Client: The target is RsfS, a ribosomal silencing factor from a Gammaproteobacteria bacterium.

Its sequence: MKTRDLLELSLSALNEVKGKDISCLEVSELTDLTDFMVIVTGNTIRQVRALADNLIVSAKRNDVKIIGVEGYSEGDWTLVDLGDLVVHIMLPEARKFYDLEKLWAIHLRADTDQDF

The starting minibinder, 81 residues long: MSEEEKEIEEAIEKFKEMLEKLLPFSKRIPLIPFDLYVHYLHETFGISKKEAAELLYEAVKEEFPEYVKEFEEEVKKLKKR

Predicted starting complex, target first:
């Protein structure tokens, strides 16, 4: 599956469960371990788990290998590792505290080669 | 001077908080924030990527000694870049 198809599949699964503030961050120039980070907010631990569950079901239906699921039982920060895409499903406070977008945003000040 | 050093230390503390959350469950995933923090420190404070990698690696050695091997290869890769 192409990385863009994986991204589209994942975004669709998150939207179906009303994931909030979805950020899609291209990190391929910053690390060789993955291509995209997707960050999404669930407002409760239950919604975080539901977002993870639907994403996992969607991935399995499309024969996407799930490398790992971390933090599911705690639910404040659930991470679904799909290889070329890592999805971070977070409560609002966890998202603000860890602030992964800040780490990525520094990349934008170096004038990215985005087509759009 | 110490103001910038304090900001660097705060970033390293945030990195360690992130690792405390991630390390028990994955050997692969904590390497992503390691790489992101190397770039963040380099871009924000002007230290070399090699120096940033060493600072973060020393934090791993100090706080998470049982995970040091996972980060050794990542440090080597960043020094080659």
């Amino acid at each position: 599956m192409k990385t863009r198809d994986l991204l589209e599949l994942s975004l669709s699964a998150l939207n179906e469960v009303k994931g909030k503030d979805i950020s899609c961050l291209e990190v391929s120039e910053l690390t060789d371990l993955t291509d995209f980070m997707v960050i999404v907010t669930g407002n409760t631990i239950r919604q975080v788990r539901a977002l993870a569950d639907n994403l996992i079901v969607s991935a399995k239906r499309n024969d996407v290998k799930i490398i790992g699921v971390e933090g599911y039982s705690e639910g404040d920060w659930t991470l679904v590792d799909l290889g070329d895409l890592v999805v971070h499903i977070m409560l609002p406070e966890a998202r603000k505290f860890y602030d992964l977008e800040k780490l990525w945003a520094i990349h934008l000040r170096a004038d990215t080669d985005q087509d759009f | 001077m110490s103001e910038e050093e304090k900001e660097i230390e705060e970033a390293i503390e945030k990195f360690k908080e992130m690792l405390e959350k991630l390390l028990p469950f994955s050997k692969r995933i904590p390497l992503i924030p390691f790489d992101l923090y190397v770039h963040y420190l380099h871009e924000t404070f002007g230290i070399s990527k090699k120096e940033a990698a060493e600072l973060l690696y020393e934090a791993v050695k100090e706080e998470f000694p049982e995970y040091v091997k996972e980060f050794e290869e990542e440090v080597k890769k960043l020094k080659k870049r």

What is the site like?

Consultant: It is largely hydrophobic. The target offers Trp77 and Leu79 on its strands, Phe97, Tyr98 and Leu103 in helices, and Leu30 and Leu33 on a loop, alongside acidic residues such as Asp32 and Asp81. All the structures and outcomes here are computed, not measured. Each variant is compared with the parent, the best design so far.

Client: Take binder Arg28 to Tyr with Lys77 to Leu. Arg28 forms a salt bridge with target Asp81 and hydrogen bonds to the backbone of Leu33 and Gly83, while Lys77 pairs with target Asp32.

Consultant: This is predicted to be strongly deleterious, and no reliable complex emerges. Losing two positive charges that face acidic residues is a likely cause, though their shares can't be separated.

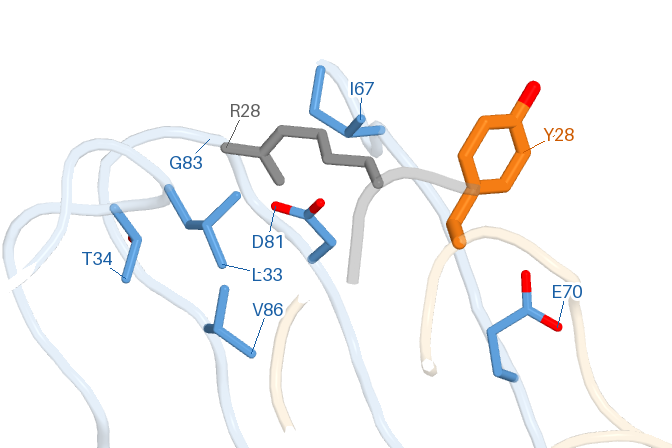
Arg28 to Tyr near target Leu33, Asp81 and Gly83, with the old side chain gray, the new one orange and target residues blue. These views use one predicted model apiece and draw its polar contacts as dashes; a bond that most other predictions lack is treated as absent in the text.

Client: What about Leu36 to Phe with Glu43 to Val, in the binder's second helix? Leu36 rests against target Leu30, Met37 and Leu103, and Glu43 against Ile106.

Consultant: The pair is predicted to be harmful. Both positions keep their partners and Phe36 adds target Val27, but contacts with target Thr34 and Lys102 disappear elsewhere. The larger ring may nudge the helix, or valine may destabilize it.

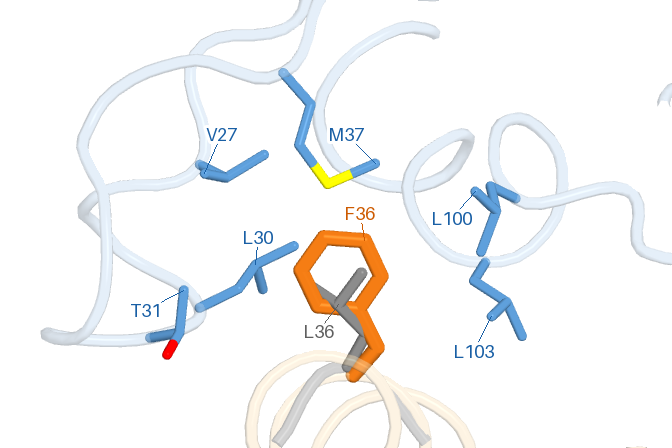
Leu36 to Phe among target Val27, Leu30, Met37 and Leu103.

Client: And Ile29 to Val with Glu62 to Lys? Ile29 touches target Leu79, Asp81 and Val86, whereas Glu62 has no lasting contact.

Consultant: That is predicted to be neutral, so the parent stays. Val29 no longer reaches target Val86 and Lys62 finds no partner, suggesting that a little trimming at 29 is tolerated.

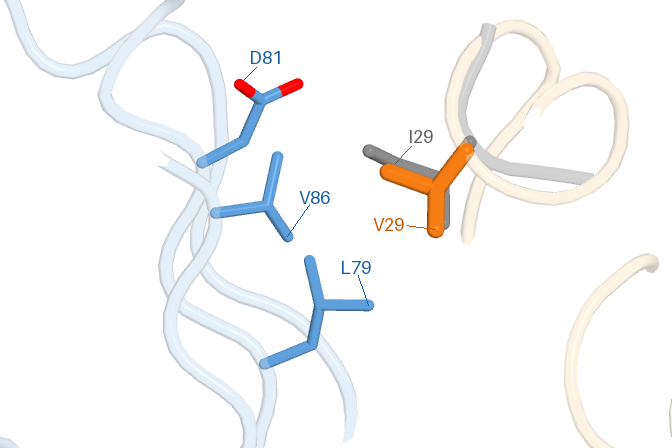
Ile29 to Val beside target Leu79, Asp81 and Val86.

Client: Ala11, in the binder's first helix, makes no consistent contact with the target. What if it becomes Glu?

Consultant: The change is predicted to be deleterious. Glu11 has no partner either, yet the binder shifts, meeting target Trp104 while binder Ile32 leaves target Leu33 and Thr34. The contacts don't explain why it moves.

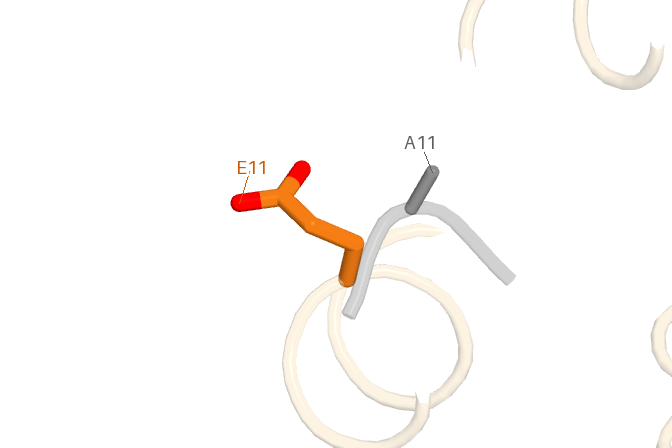
Ala11 to Glu, with no target residue close enough to draw.

Client: Consider Asp35 to Asn with Tyr40 to Ile. Asp35 hydrogen bonds to target Thr31, close to the like-charged Asp32. Tyr40 lies against target Lys102, Leu103 and Ile106.

Consultant: Together they are predicted to be very harmful, and the binder can't be placed with confidence. Any relief of charge repulsion is apparently outweighed, perhaps by the lost ring or an altered hydrogen bond.

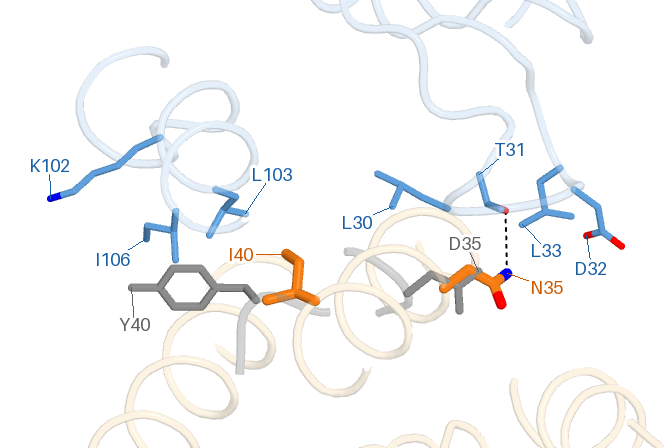
Asp35 to Asn and Tyr40 to Ile, with target Thr31, Asp32, Lys102 and Leu103.

Client: How does Ile32 to Thr fare? The isoleucine leans on the target loop at Leu33 and Thr34.

Consultant: It is predicted to be harmful, with the binder's placement uncertain. Smaller, polar threonine probably covers that loop less well.

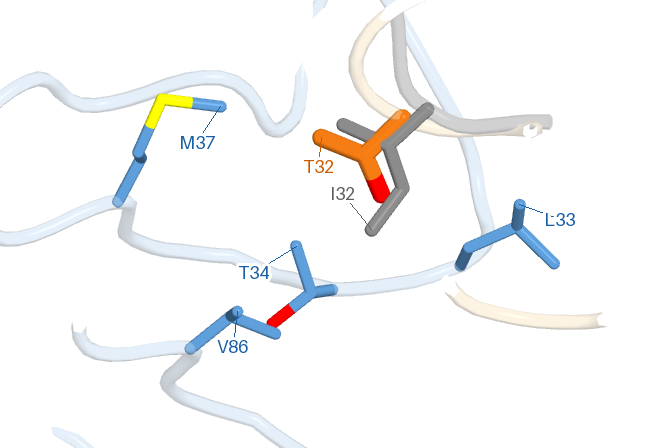
Ile32 to Thr near target Leu33 and Thr34.

Client: Suppose Leu36 goes to Val and His39 to Ile. Both touch target Leu30, and Leu36 also meets Met37 and Leu103.

Consultant: This variant is predicted to be deleterious. The binder shifts, putting Val36 against target Leu103, Trp104 and His107, and Ile39 against His107 and Ala110. Neither holds target Leu30, which may help seat this helix.

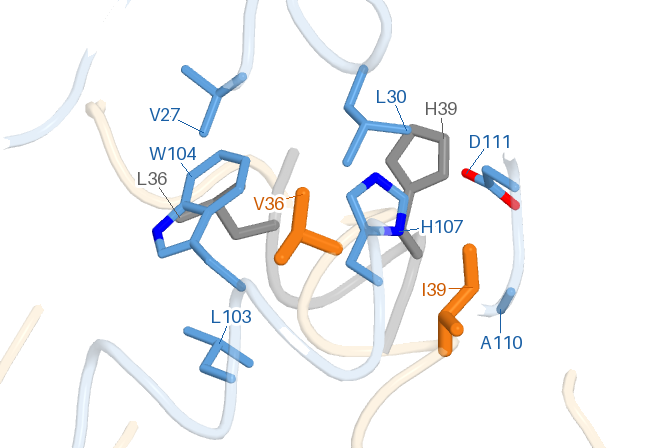
Leu36 to Val and His39 to Ile, with target Leu30, Leu103, Trp104 and His107.

Client: What of Lys14 to Met with Phe25 to Met? Lys14 lies on target Phe97 and hydrogen bonds to its backbone. Phe25 touches target Glu70.

Consultant: These are predicted to be beneficial, and both enter the parent. Met14 gives up the hydrogen bond but contacts target Phe97 and Tyr98, while Met25 keeps target Glu70 and adds Leu79. Flexible nonpolar chains plausibly fit these patches better, though either change could be responsible.

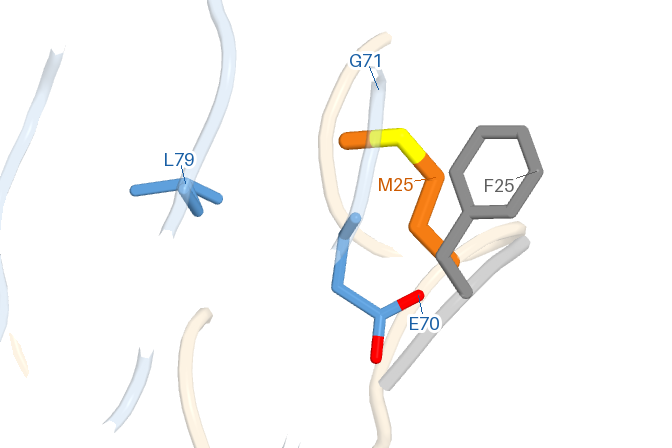
Phe25 to Met beside target Glu70, Gly71 and Leu79.

Client: On that parent, what does Met18 to Trp do? Met18 sits among target Trp77, Tyr98 and Leu100.

Consultant: It is predicted to be harmless, but isn't kept. Trp18 meets the same residues. Elsewhere a contact with target Tyr98 appears, while others go, including binder Lys21's salt bridge to target Glu74. Extra bulk seems to bring no net gain.

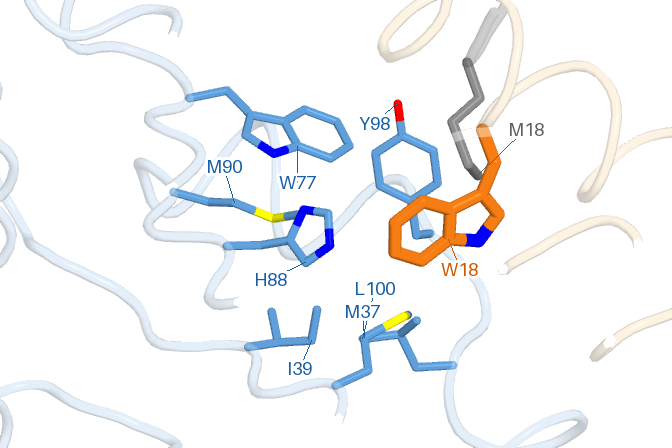
Met18 to Trp among target Trp77, Tyr98 and Leu100.

Client: And Met25 to Ile with Asp35 to Glu? Met25 touches target Glu70 and Leu79, and Asp35 bonds to target Thr31.

Consultant: The combination is predicted to be strongly deleterious. Ile25 keeps the same partners, but Glu35 loses the hydrogen bond and touches target Leu30 instead. The longer acid may overshoot Thr31, although Ile25 could contribute too.

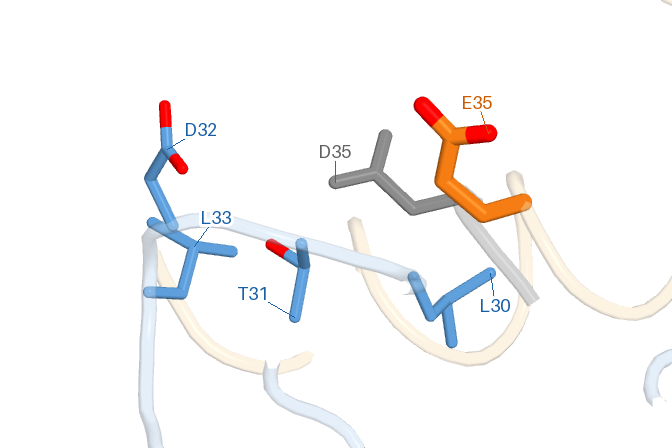
Asp35 to Glu near target Leu30, Thr31 and Asp32.

Client: Binder Leu22 rests on target Trp77. What about Leu22 to Ile?

Consultant: That swap is predicted to be harmful. Ile22 still touches Trp77, and binder Ser26 now meets target Glu70, so the contacts offer no clear reason. Branching next to the backbone may suit the helix less well.

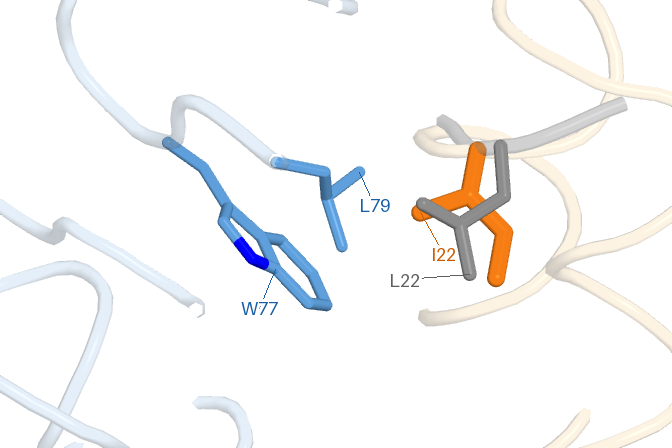
Leu22 to Ile beside target Trp77 and Leu79.

Client: Take Leu36 to Glu, where leucine contacts target Leu30, Met37 and Leu103.

Consultant: It is predicted to be severely harmful, leaving no dependable binding arrangement. Burying a charge among those nonpolar side chains is probably too costly.

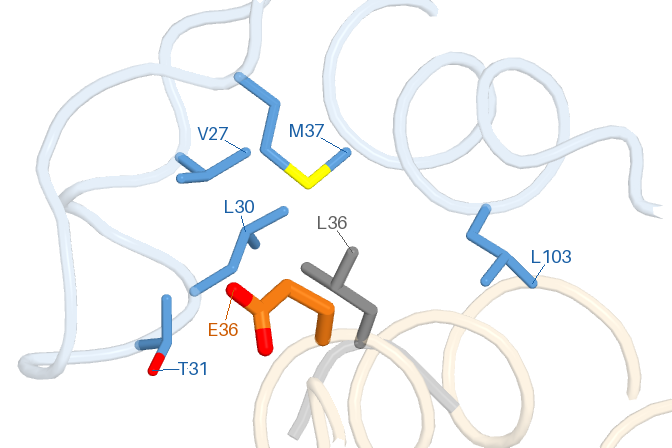
Leu36 to Glu, overlaid on the parent's pose, with target Leu30, Met37 and Leu103.

Client: How about Met18 to Leu with Glu43 to Gln? Met18 touches target Trp77, Tyr98 and Leu100, and Glu43 touches Ile106.

Consultant: The result is predicted to be neutral, and neither is adopted. Leu18 keeps those neighbors, while Gln43 moves to target Ala110. Both positions appear to accept conservative changes.

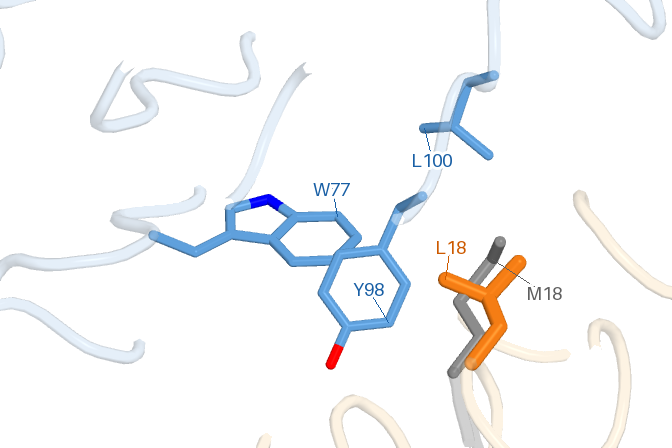
Met18 to Leu among target Trp77, Tyr98 and Leu100.

Client: And Asp35 to Leu alone, at the hydrogen bond to target Thr31?

Consultant: This is predicted to be deleterious. Leu35 lies against target Leu30 and Thr31 without the bond, and binder Ile32 loses target Leu33. Together with the Asn and Glu variants, this suggests the loop prefers aspartate's short, charged side chain.

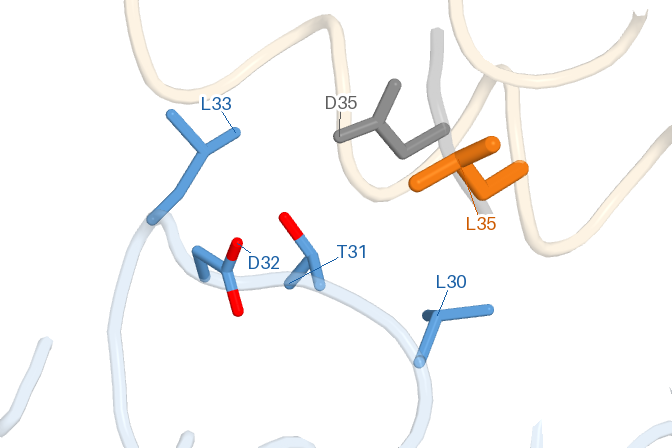
Asp35 to Leu near target Leu30, Thr31 and Leu33.

Client: What happens with Met18 to Thr, in that cluster of target Trp77, Tyr98 and Leu100?

Consultant: It is predicted to be helpful, and Thr18 joins the parent. Threonine only grazes those residues, and binder Lys21 loses its salt bridge to target Glu74, so the contacts don't account for the gain. Since Trp and Leu make little difference, a smaller residue may let the helix settle more comfortably.

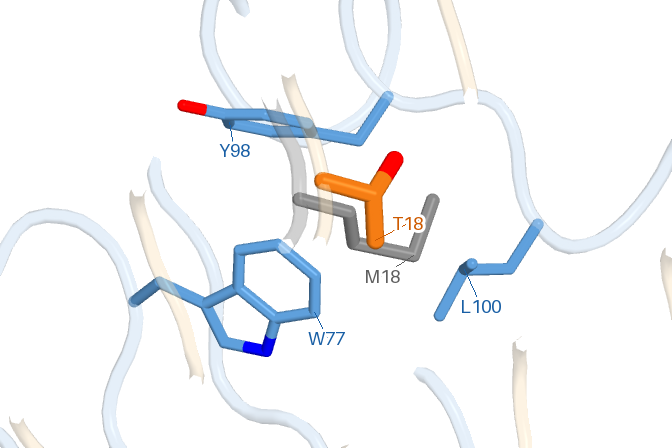
Met18 to Thr among target Trp77, Tyr98 and Leu100.

Client: Consider Glu17 to Leu with Pro33 to Ile. Glu17 lies on target Phe97, and binder Pro33 has no regular partner.

Consultant: The pair is predicted to be beneficial, and both carry forward. Leu17 stays on Phe97, and Ile33 just brushes target Leu100. Binder Thr18 gains target Tyr98, Leu36 gains target Val27 and the Lys21 salt bridge returns, though Ile29 leaves target Asp81. Leucine likely suits the aromatic ring, and replacing proline may steady the second helix, but the credit can't be divided.

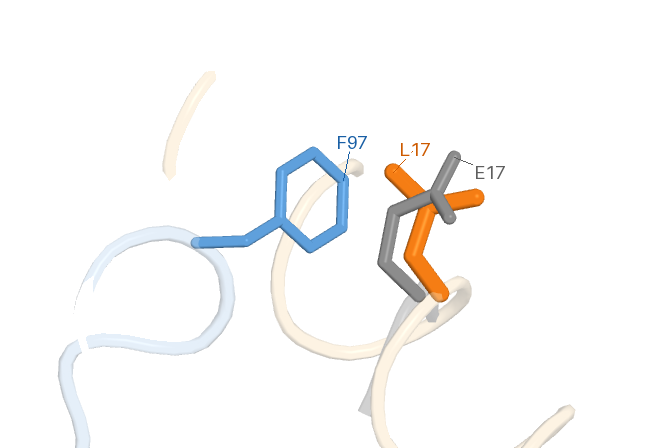
Glu17 to Leu beside target Phe97.

Client: And Leu17 to Phe with Tyr40 to Phe? Leu17 touches target Phe97, and Tyr40 touches target Lys102 and Leu103.

Consultant: They are predicted to be harmless, and the parent stands. Both rings keep those contacts, hinting that the hydroxyl of Tyr40 is dispensable.

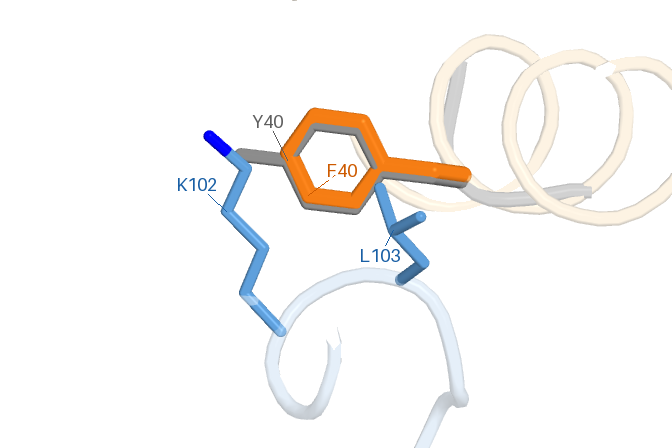
Tyr40 to Phe beside target Lys102 and Leu103.

Client: Which design comes out best overall?

Consultant: The one carrying Lys14 to Met, Glu17 to Leu, Met18 to Thr, Phe25 to Met and Pro33 to Ile. Relative to the start, that set is predicted to be strongly beneficial, with a confidently modelled interface.

Its sequence: MSEEEKEIEEAIEMFKLTLEKLLPMSKRIPLIIFDLYVHYLHETFGISKKEAAELLYEAVKEEFPEYVKEFEEEVKKLKKR

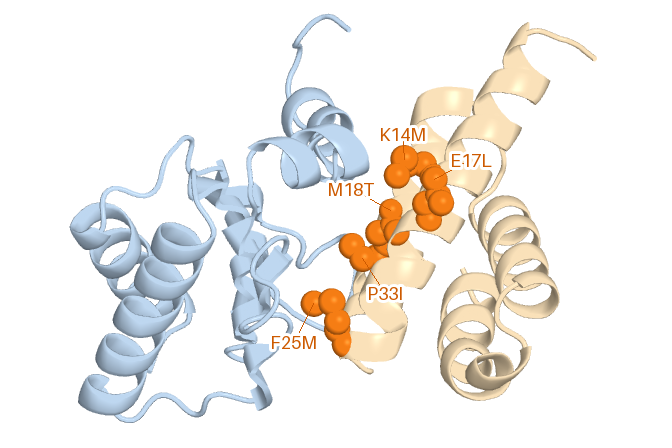
The whole final complex, with the target pale blue, the binder pale orange and side chains that differ from the start as orange spheres.

Client: So what does this target want from a binder?

Consultant: On the first helix, the predictions favor nonpolar side chains: Met14 and Leu17 on target Phe97, Leu22 on target Trp77, and Met25 reaching target Leu79. Small Thr18 does better than bulkier residues, and Lys21 pairs with target Glu74 and Asp76.

On the second helix, they favor Ile29 or Val against target Leu79, Ile32 on target Leu33, Leu36 among target Leu30, Met37 and Leu103, and probably an aromatic ring at 40. Around this core, Asp35 bonds to target Thr31, while Arg28 and the fourth helix's Lys77 pair with target Asp81 and Asp32. Several of these preferences rest on paired changes, so they are less certain.

The predictions argue against glutamate at binder positions 11 or 36, isoleucine at 22, threonine at 32, replacing Asp35, and removing Arg28 and Lys77 together.